Researcher: Which surface does the binder cover on this R3H domain-containing protein from an unclassified Parcubacteria group bacterium?

Target: MEIMGLKNYLEELLAKIGFQNFEIETQEIPTEKFVKFMIKTDSQDESSGLLIGKGGENLWAFETVLKTILQKMKNDSEWRVSLDVNNYRTIYEEKLREFARKAAYQVALTKKPMELPPMSPKDRRVIHLEISLRSDVMTESIGEGKERHIIIKPQEEE

Starting nanobody: QVQLVESGGGLVQPGGSLRLSCAASGFKTRIDLMGWYRQAPGKQRELVARFVDDGTITYADSVKGRFTISGDNAKNTVYLQMNSLKPEDTAVYYCNALTWSDADGSDPKNYWGQGTQVTVSS

Structure prediction before any mutation:
């Protein structure tokens, strides 16, 4: 009931900002207090770029609004929401994960640390989580501000 | 003070079942950043199951269909239901929690439990 109400709110919001032909796929995992919305629009619809915004910032802002609404509906701050449009976030993050896996493989092979280019906190988070799935290398963020980046190091086996 | 306490390990015959528990206390992280690893003698620690940031779950291929990870947010507890146990599942099982030391969620800090022994033998 609350999830359908949130979906309806999102549909009304999209209509008010000018989207006409869209579908919203919903995935709910109640045991994890998690819901994901995937907005599907025509690939030729130029309006999807406005929904995503520069570097995804509009998409993130909408996600935050939806999360706040859901947490109030549930009276539970542990509920999480993920919002994506035409797989924009999914595709971008999968490319980051592939980059991370390749970098981790090289560190594991050579046993030499590797410093990655400076990245945003969100991008670093994706990489840290991906590499945490393996045990032969480890990661940490180093540097400050715009220079902050990840170093991948061999894991101490003993 | 952050603590992870595993329980539920033990000796079981092949084909048997065990349910591991990991209670987390002393930190404000979400259960969705917790998981289970295991380490057999002479081997590297390996992933068994963990929640992924998007709310889904990753399992090691060797345990798919036999093990199930779940959580109880009311008790800040993560479980691992292990069915159809095999001798190769013998290991020390560790609970892991990933937290972030920064407000933007980009500087990881890993916490590990003490481990609980699971032994599968006839």
């Amino acid at each position: 009931m609350e999830i359908m109400g949130l979906k309806n709110y999102l549909e009304e919001l999209l209509a008010k900002i000018g989207f006409q032909n869209f579908e919203i796929e919903t995935q709910e995992i109640p045991t994890e207090k998690f819901v994901k919305f995937m907005i599907k629009t025509d690939s030729q619809d130029e309006s999807s770029g406005l929904l995503i915004g520069k570097g995804g910032e509009n998409l993130w802002a909408f996600e935050t609004v939806l999360k706040t609404i859901l947490q109030k509906m549930k009276n539970d701050s542990e509920w999480r929401v993920s919002l994506d449009v035409n797989n924009y976030r999914t595709i971008y993050e999968e490319k980051l994960r592939e980059f991370a896996r390749k970098a981790a493989y090289q560190v594991a092979l050579t046993k030499k640390p590797m410093e990655l280019p400076p990245m945003s906190p969100k991008d670093r988070r994706v990489i840290h989580l991906e590499i945490s799935l393996r045990s032969d290398v480890m990661t940490e963020s180093i540097g400050e501000g715009k220079e902050r980046h990840i170093i991948i190091k061999p894991q101490e086996e003993e | 003070q952050v603590q992870l306490v595993e329980s539920g390990g033990g000796l079981v015959q092949p084909g048997g079942s065990l349910r591991l528990s990991c209670a987390a206390s002393g930190f404000k992280t979400r259960i969705d950043l917790m998981g289970w690893y295991r380490q057999a003698p002479g081997k590297q620690r390996e992933l068994v199951a963990r929640f992924v940031d998007d709310g889904t779950i990753t399992y090691a291929d060797s345990v798919k269909g036999r093990f199930t990870i779940s959580g109880d947010n009311a008790k800040n507890t993560v479980y691992l239901q292990m069915n159809s146990l095999k001798p190769e599942d013998t290991a020390v099982y560790y609970c892991n929690a990933l937290t972030w030391s920064d407000a933007d969620g980009s500087d990881p800090k890993n916490y590990w439990g003490q481990g609980t022994q699971v032994t599968v033998s006839s």

Modeller: It covers a helix running through target Arg125, His128, Leu129 and Leu133, plus neighbouring strands and loops. Numbering is sequential along each chain, not by an antibody scheme. All structures and binding effects here are computed, not measured.

Researcher: The first trial pairs p.Trp100Ser and p.Pro108Ser in CDR3. Trp100 rests on target Arg125, His128 and Leu129, and Pro108 on His128. Is the predicted effect beneficial, detrimental or neutral?

Modeller: Detrimental, with no reliable pose. Small polar serines probably cover the helix poorly, though either replacement could be responsible.

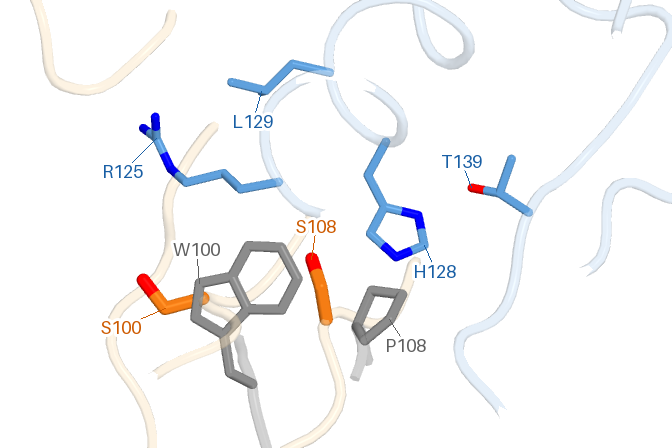
Replacements p.Trp100Ser and p.Pro108Ser near target Arg125, His128 and Leu129, with old side chains gray, new ones orange and target residues blue. Throughout, dashed lines are the polar contacts of just the one model drawn; the text follows the consensus of the predictions, so the two can differ.

Researcher: In CDR2, Phe51 grazes target Glu32; in CDR3, Asp104 lies against target Pro121. Is p.Phe51Arg with p.Asp104Phe worth pursuing?

Modeller: No, it is predicted to bind worse. Its placement is uncertain, so contacts cannot explain why.

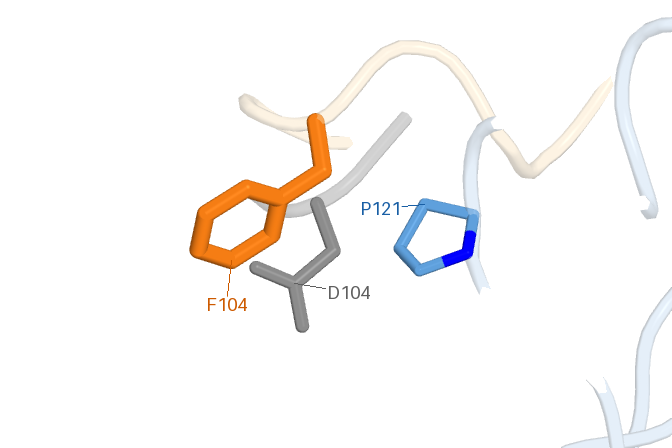
Replacement p.Asp104Phe beside target Pro121.

Researcher: In CDR3, Leu98 brushes target Leu129, while Asp107 hydrogen-bonds to target Ser141 and forms a salt bridge with Arg148. Can p.Leu98Met with p.Asp107Asn out-bind the start?

Modeller: Yes, in the prediction, and both are carried forward. Met98 packs against target Leu129, perhaps helped by its flexible reach. Asn107 gives up the salt bridge but hydrogen-bonds to the target Ser141 backbone. Elsewhere, binder Asp53 gains a salt bridge with target Arg80, while binder Ser106 loses contacts. Neither replacement can take sole credit.

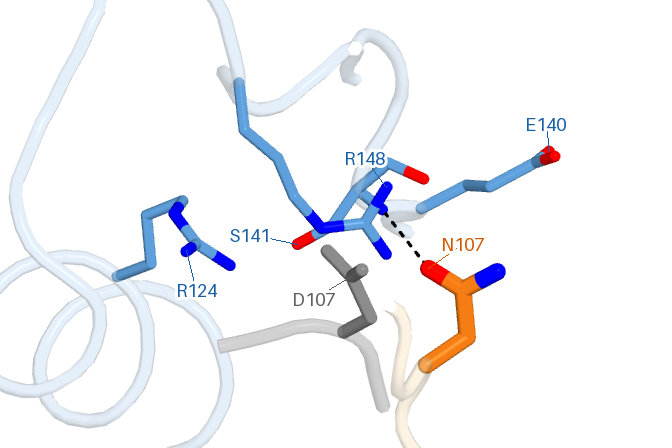
Replacement p.Asp107Asn among target Glu140, Ser141 and Arg148.

Researcher: Arg30 in CDR1 now hydrogen-bonds to the target Glu32 backbone and leans on Arg80 despite their like charges. Gly105 in CDR3 bonds through its backbone to target Arg148. Do p.Arg30Asp and p.Gly105Glu tend to improve or spoil binding?

Modeller: They are expected to spoil it badly, and no dependable pose emerges. Aspartate lacks arginine's reach, and glutamate may crowd a spot suited to glycine.

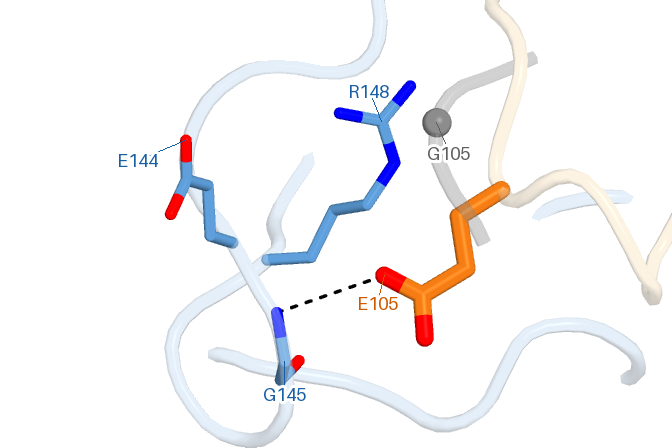
Replacement p.Gly105Glu near target Glu144, Gly145 and Arg148.

Researcher: Arg50 in CDR2 hydrogen-bonds to target Ser132 and the Leu129 backbone, and lies against Leu133. Binder Asp104 now pairs with target Arg124. With p.Arg50Gln and p.Asp104Glu, is predicted binding increased, decreased or unchanged?

Modeller: Greatly decreased, with the docking unresolved. Since Glu104 keeps its charge, I suspect the shorter, neutral Gln50.

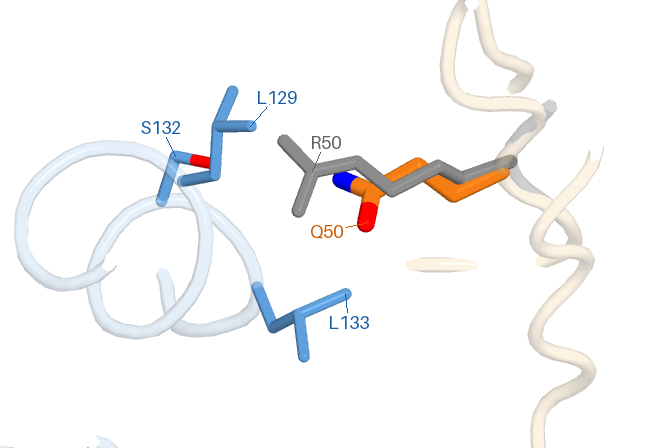
Replacement p.Arg50Gln, overlaid on the earlier design's pose, near target Leu129, Ser132 and Leu133.

Researcher: Asp32 in CDR1 forms a salt bridge with target Arg125, and Asp54 in CDR2 sits against target Phe34. How would you label p.Asp32Arg with p.Asp54Tyr?

Modeller: Strongly detrimental in the model, which cannot place it confidently. Arg32 may repel target Arg125, and Tyr54 may be too bulky.

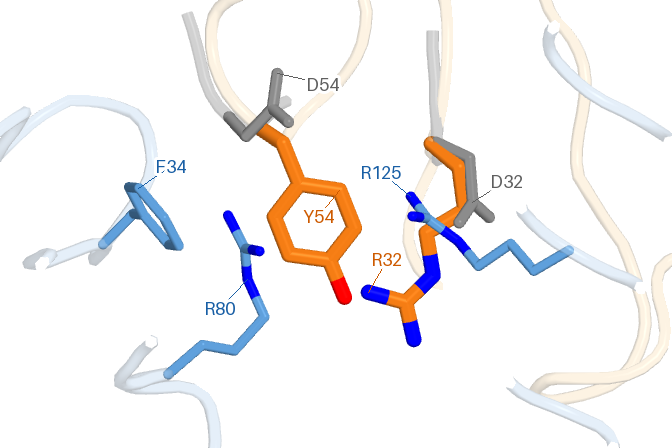
Replacements p.Asp32Arg and p.Asp54Tyr, overlaid on the earlier design's pose, near target Phe34, Arg80 and Arg125.

Researcher: Binder Arg30 spans target Glu32 and Arg80, and binder Asp54 meets target Phe34. Is p.Arg30Thr with p.Asp54Met worth pursuing?

Modeller: No, predicted binding is far worse, without a trustworthy pose. Threonine is probably too short for that span, and losing Asp54's charge may hurt near a basic surface.

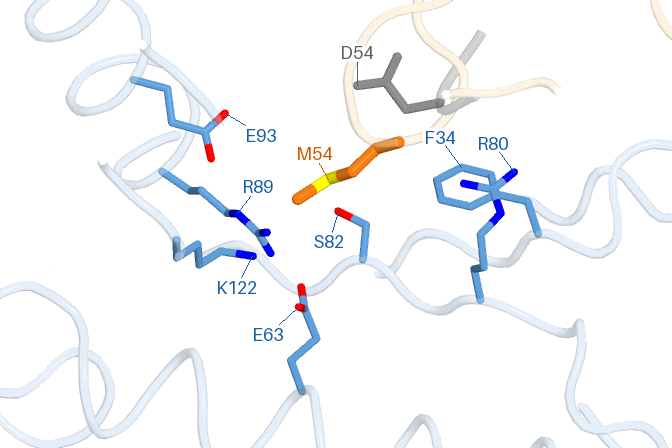
Replacement p.Asp54Met with target Phe34 and Arg80.

Researcher: Binder Asp32 pairs with target Arg125, while Gly55 in CDR2 skims target Ile29. Can p.Asp32Tyr with p.Gly55Glu beat the best design so far?

Modeller: No, it is predicted to fall short. Tyr32 trades the salt bridge for packing on target Leu129, and Glu55 finds no lasting partner. Binder contacts with target Glu32 and Phe34 disappear, suggesting that the larger side chains displace these loops.

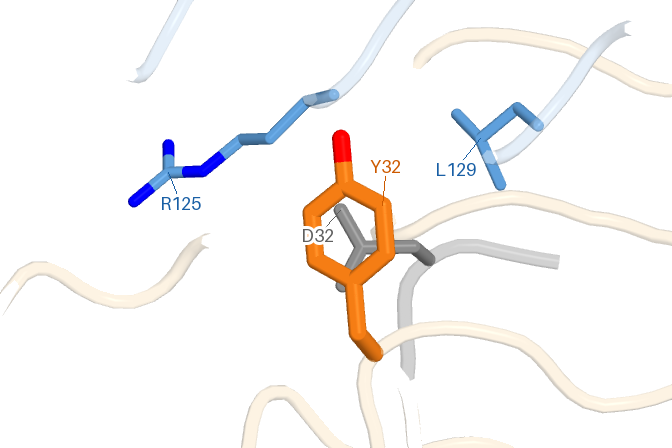
Replacement p.Asp32Tyr near target Arg125 and Leu129.

Researcher: In CDR3, Trp100 covers target Arg125 and His128, while Asn110 has no consistent target contact. Do p.Trp100Leu and p.Asn110Ser tend to help or harm?

Modeller: They are predicted to help, and both are kept. Leu100 settles against target Arg125 and Leu129, while Ser110 still makes no regular contact. Binder Val52 reaches target Leu129, and binder Asp102 gains a salt bridge with target Arg124. Leucine may allow a closer fit while keeping the hydrophobic bulk that serine lacks, although Ser110 could contribute indirectly.

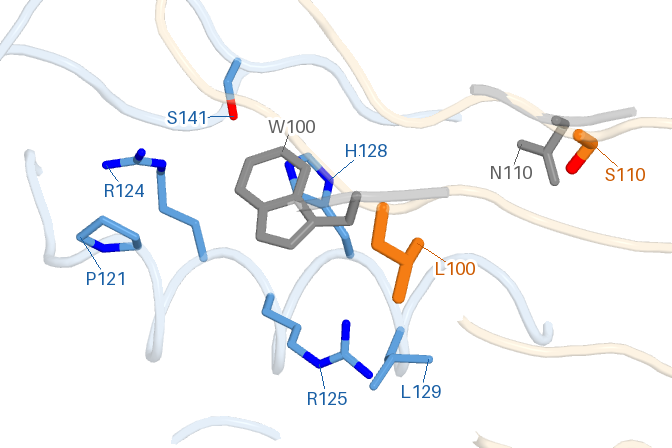
Replacements p.Trp100Leu and p.Asn110Ser with target Arg124, Arg125, His128 and Leu129.

Researcher: In CDR1, Asp32 packs and pairs with target Arg125, and Leu33 just reaches target Leu129. How do you classify predicted binding with p.Asp32Asn and p.Leu33Ala?

Modeller: Increased, so both join the best design so far. Asn32 and Ala33 only graze those same partners, and binder Asp102 loses target His128. However, framework residues Tyr37, Arg45 and Leu47 regain contacts with target Ser132, Ser135 and Leu133, respectively. A trimmer CDR1 may let the framework settle against the helix.

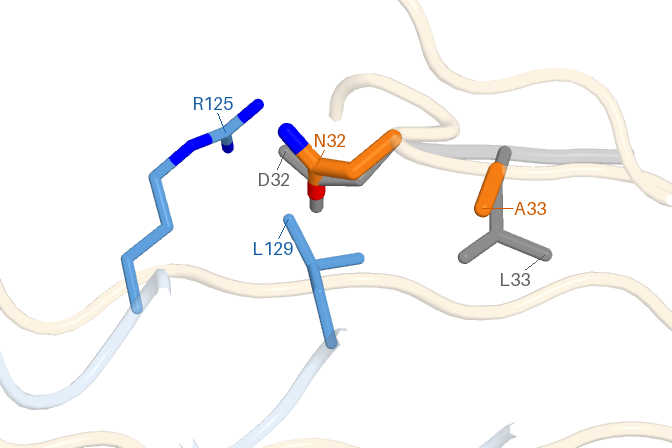
Replacements p.Asp32Asn and p.Leu33Ala beside target Arg125 and Leu129.

Researcher: Binder Asn32 lightly touches target Arg125, while binder Arg50 engages target Leu129, Ser132 and Leu133. What label fits p.Asn32Asp with p.Arg50Ile?

Modeller: Severely detrimental, by prediction, with no convincing pose. Earlier designs dock with Asp32, so suspicion falls on Ile50, whose side chain cannot make arginine's hydrogen bonds.

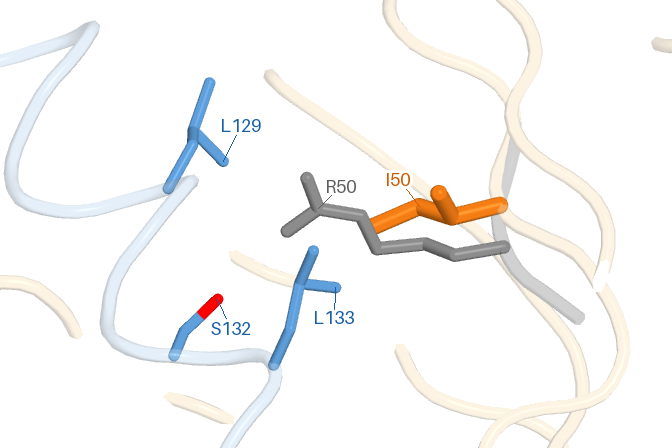
Replacement p.Arg50Ile near target Leu129, Ser132 and Leu133.

Researcher: In CDR2, Val52 brushes target Arg125 and Leu129. Asp53 forms salt bridges with target Arg80 and Arg125, plus a backbone hydrogen bond to Arg80. Is p.Val52Tyr with p.Asp53Thr worth pursuing?

Modeller: No, it is expected to bind much worse. Thr53 keeps only the backbone bond, and Tyr52 merely skims target Leu129 and Leu133. Losing the negative charge between the arginines is a likely cause.

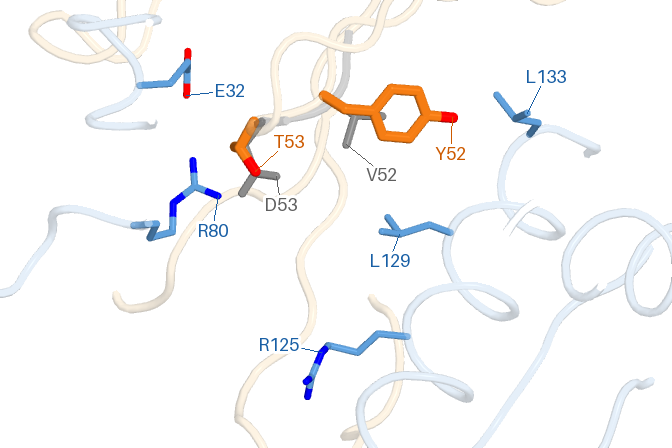
Replacements p.Val52Tyr and p.Asp53Thr near target Arg80, Arg125, Leu129 and Leu133.

Researcher: Binder Asp53 links those arginines, while binder Asn107 lies along target Glu140 and Ser141, bonding to the latter's backbone. Can p.Asp53Lys with p.Asn107Trp out-bind the best design so far?

Modeller: No, it falls far short in the prediction. Lys53 loses the target arginines, probably through repulsion, and only grazes target Glu32. Trp107 retains the packing but not the hydrogen bond.

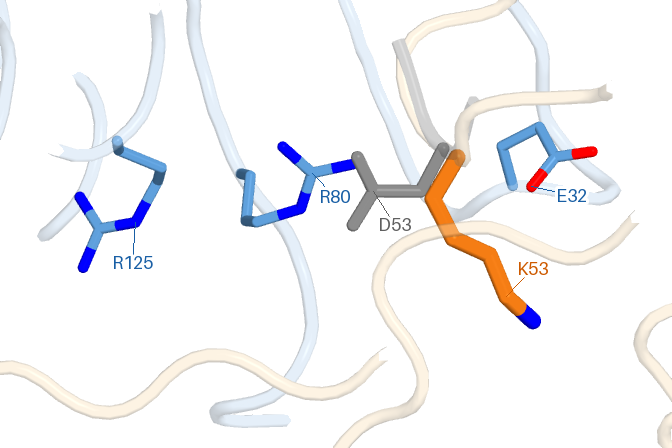
Replacement p.Asp53Lys among target Glu32, Arg80 and Arg125.

Researcher: Binder Gly55 has little contact with target Ile29, as does Ser106 in CDR3 with target Arg148. Do p.Gly55Met and p.Ser106Tyr tend to improve or spoil binding?

Modeller: The model says they spoil it. Met55 packs against target Ile29 and Glu32, and Tyr106 against target Pro121 and Arg125, while binder Asn107 loses target Glu140. These mostly added contacts leave the result unexplained.

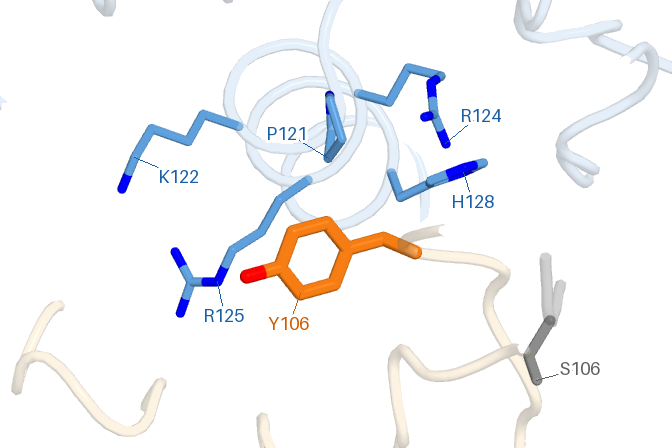
Replacement p.Ser106Tyr, with the old binder overlaid on the new pose, near target Pro121 and Arg125.

Researcher: Binder Arg30 now also forms a salt bridge with target Glu32 while leaning on Arg80, and binder Gly55 skims target Ile29. How do you classify p.Arg30Tyr with p.Gly55Arg?

Modeller: Predicted binding is sharply decreased. Arg55 takes over the pairing with target Glu32, but Tyr30 makes no stable contact and binder Asp53 loses its salt bridge to target Arg80. Moving the positive charge apparently disturbs that network.

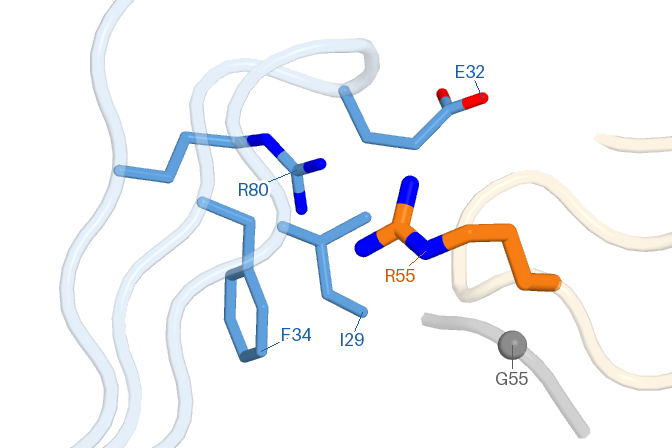
Replacement p.Gly55Arg near target Ile29, Glu32 and Arg80.

Researcher: Which design is best overall?

Modeller: The one carrying p.Asp32Asn, p.Leu33Ala, p.Leu98Met, p.Trp100Leu, p.Asp107Asn and p.Asn110Ser. It is predicted to bind far better than the start, with a confidently modelled interface.

Final sequence: QVQLVESGGGLVQPGGSLRLSCAASGFKTRINAMGWYRQAPGKQRELVARFVDDGTITYADSVKGRFTISGDNAKNTVYLQMNSLKPEDTAVYYCNAMTLSDADGSNPKSYWGQGTQVTVSS

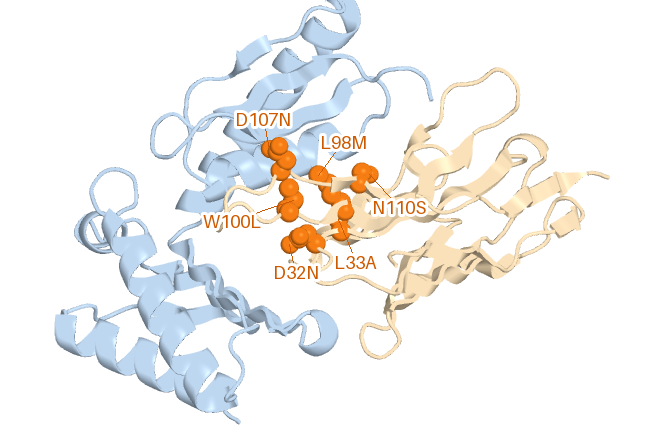
The final complex, with the target pale blue, the binder pale orange and side chains differing from the start as orange spheres.

Researcher: What does this target want from a binder?

Modeller: Because replacements come in pairs, individual preferences remain inferences. The predictions favor Asp53 between target Arg80 and Arg125, Arg30 reaching target Glu32, and Arg50 bonding to the helix around target Ser132. They favor medium-sized hydrophobic side chains, Met98 and Leu100, near target His128, with Pro108 alongside and Asn107 bonding to target Ser141. Compact residues at binder positions 32 and 33 appear to help the framework make contact.

They disfavor removing the charges at binder positions 30, 50 and 53, placing positive side chains opposite target Arg125, and adding bulk at Asp54, Gly55, Gly105 or Ser106, even where that creates new contacts.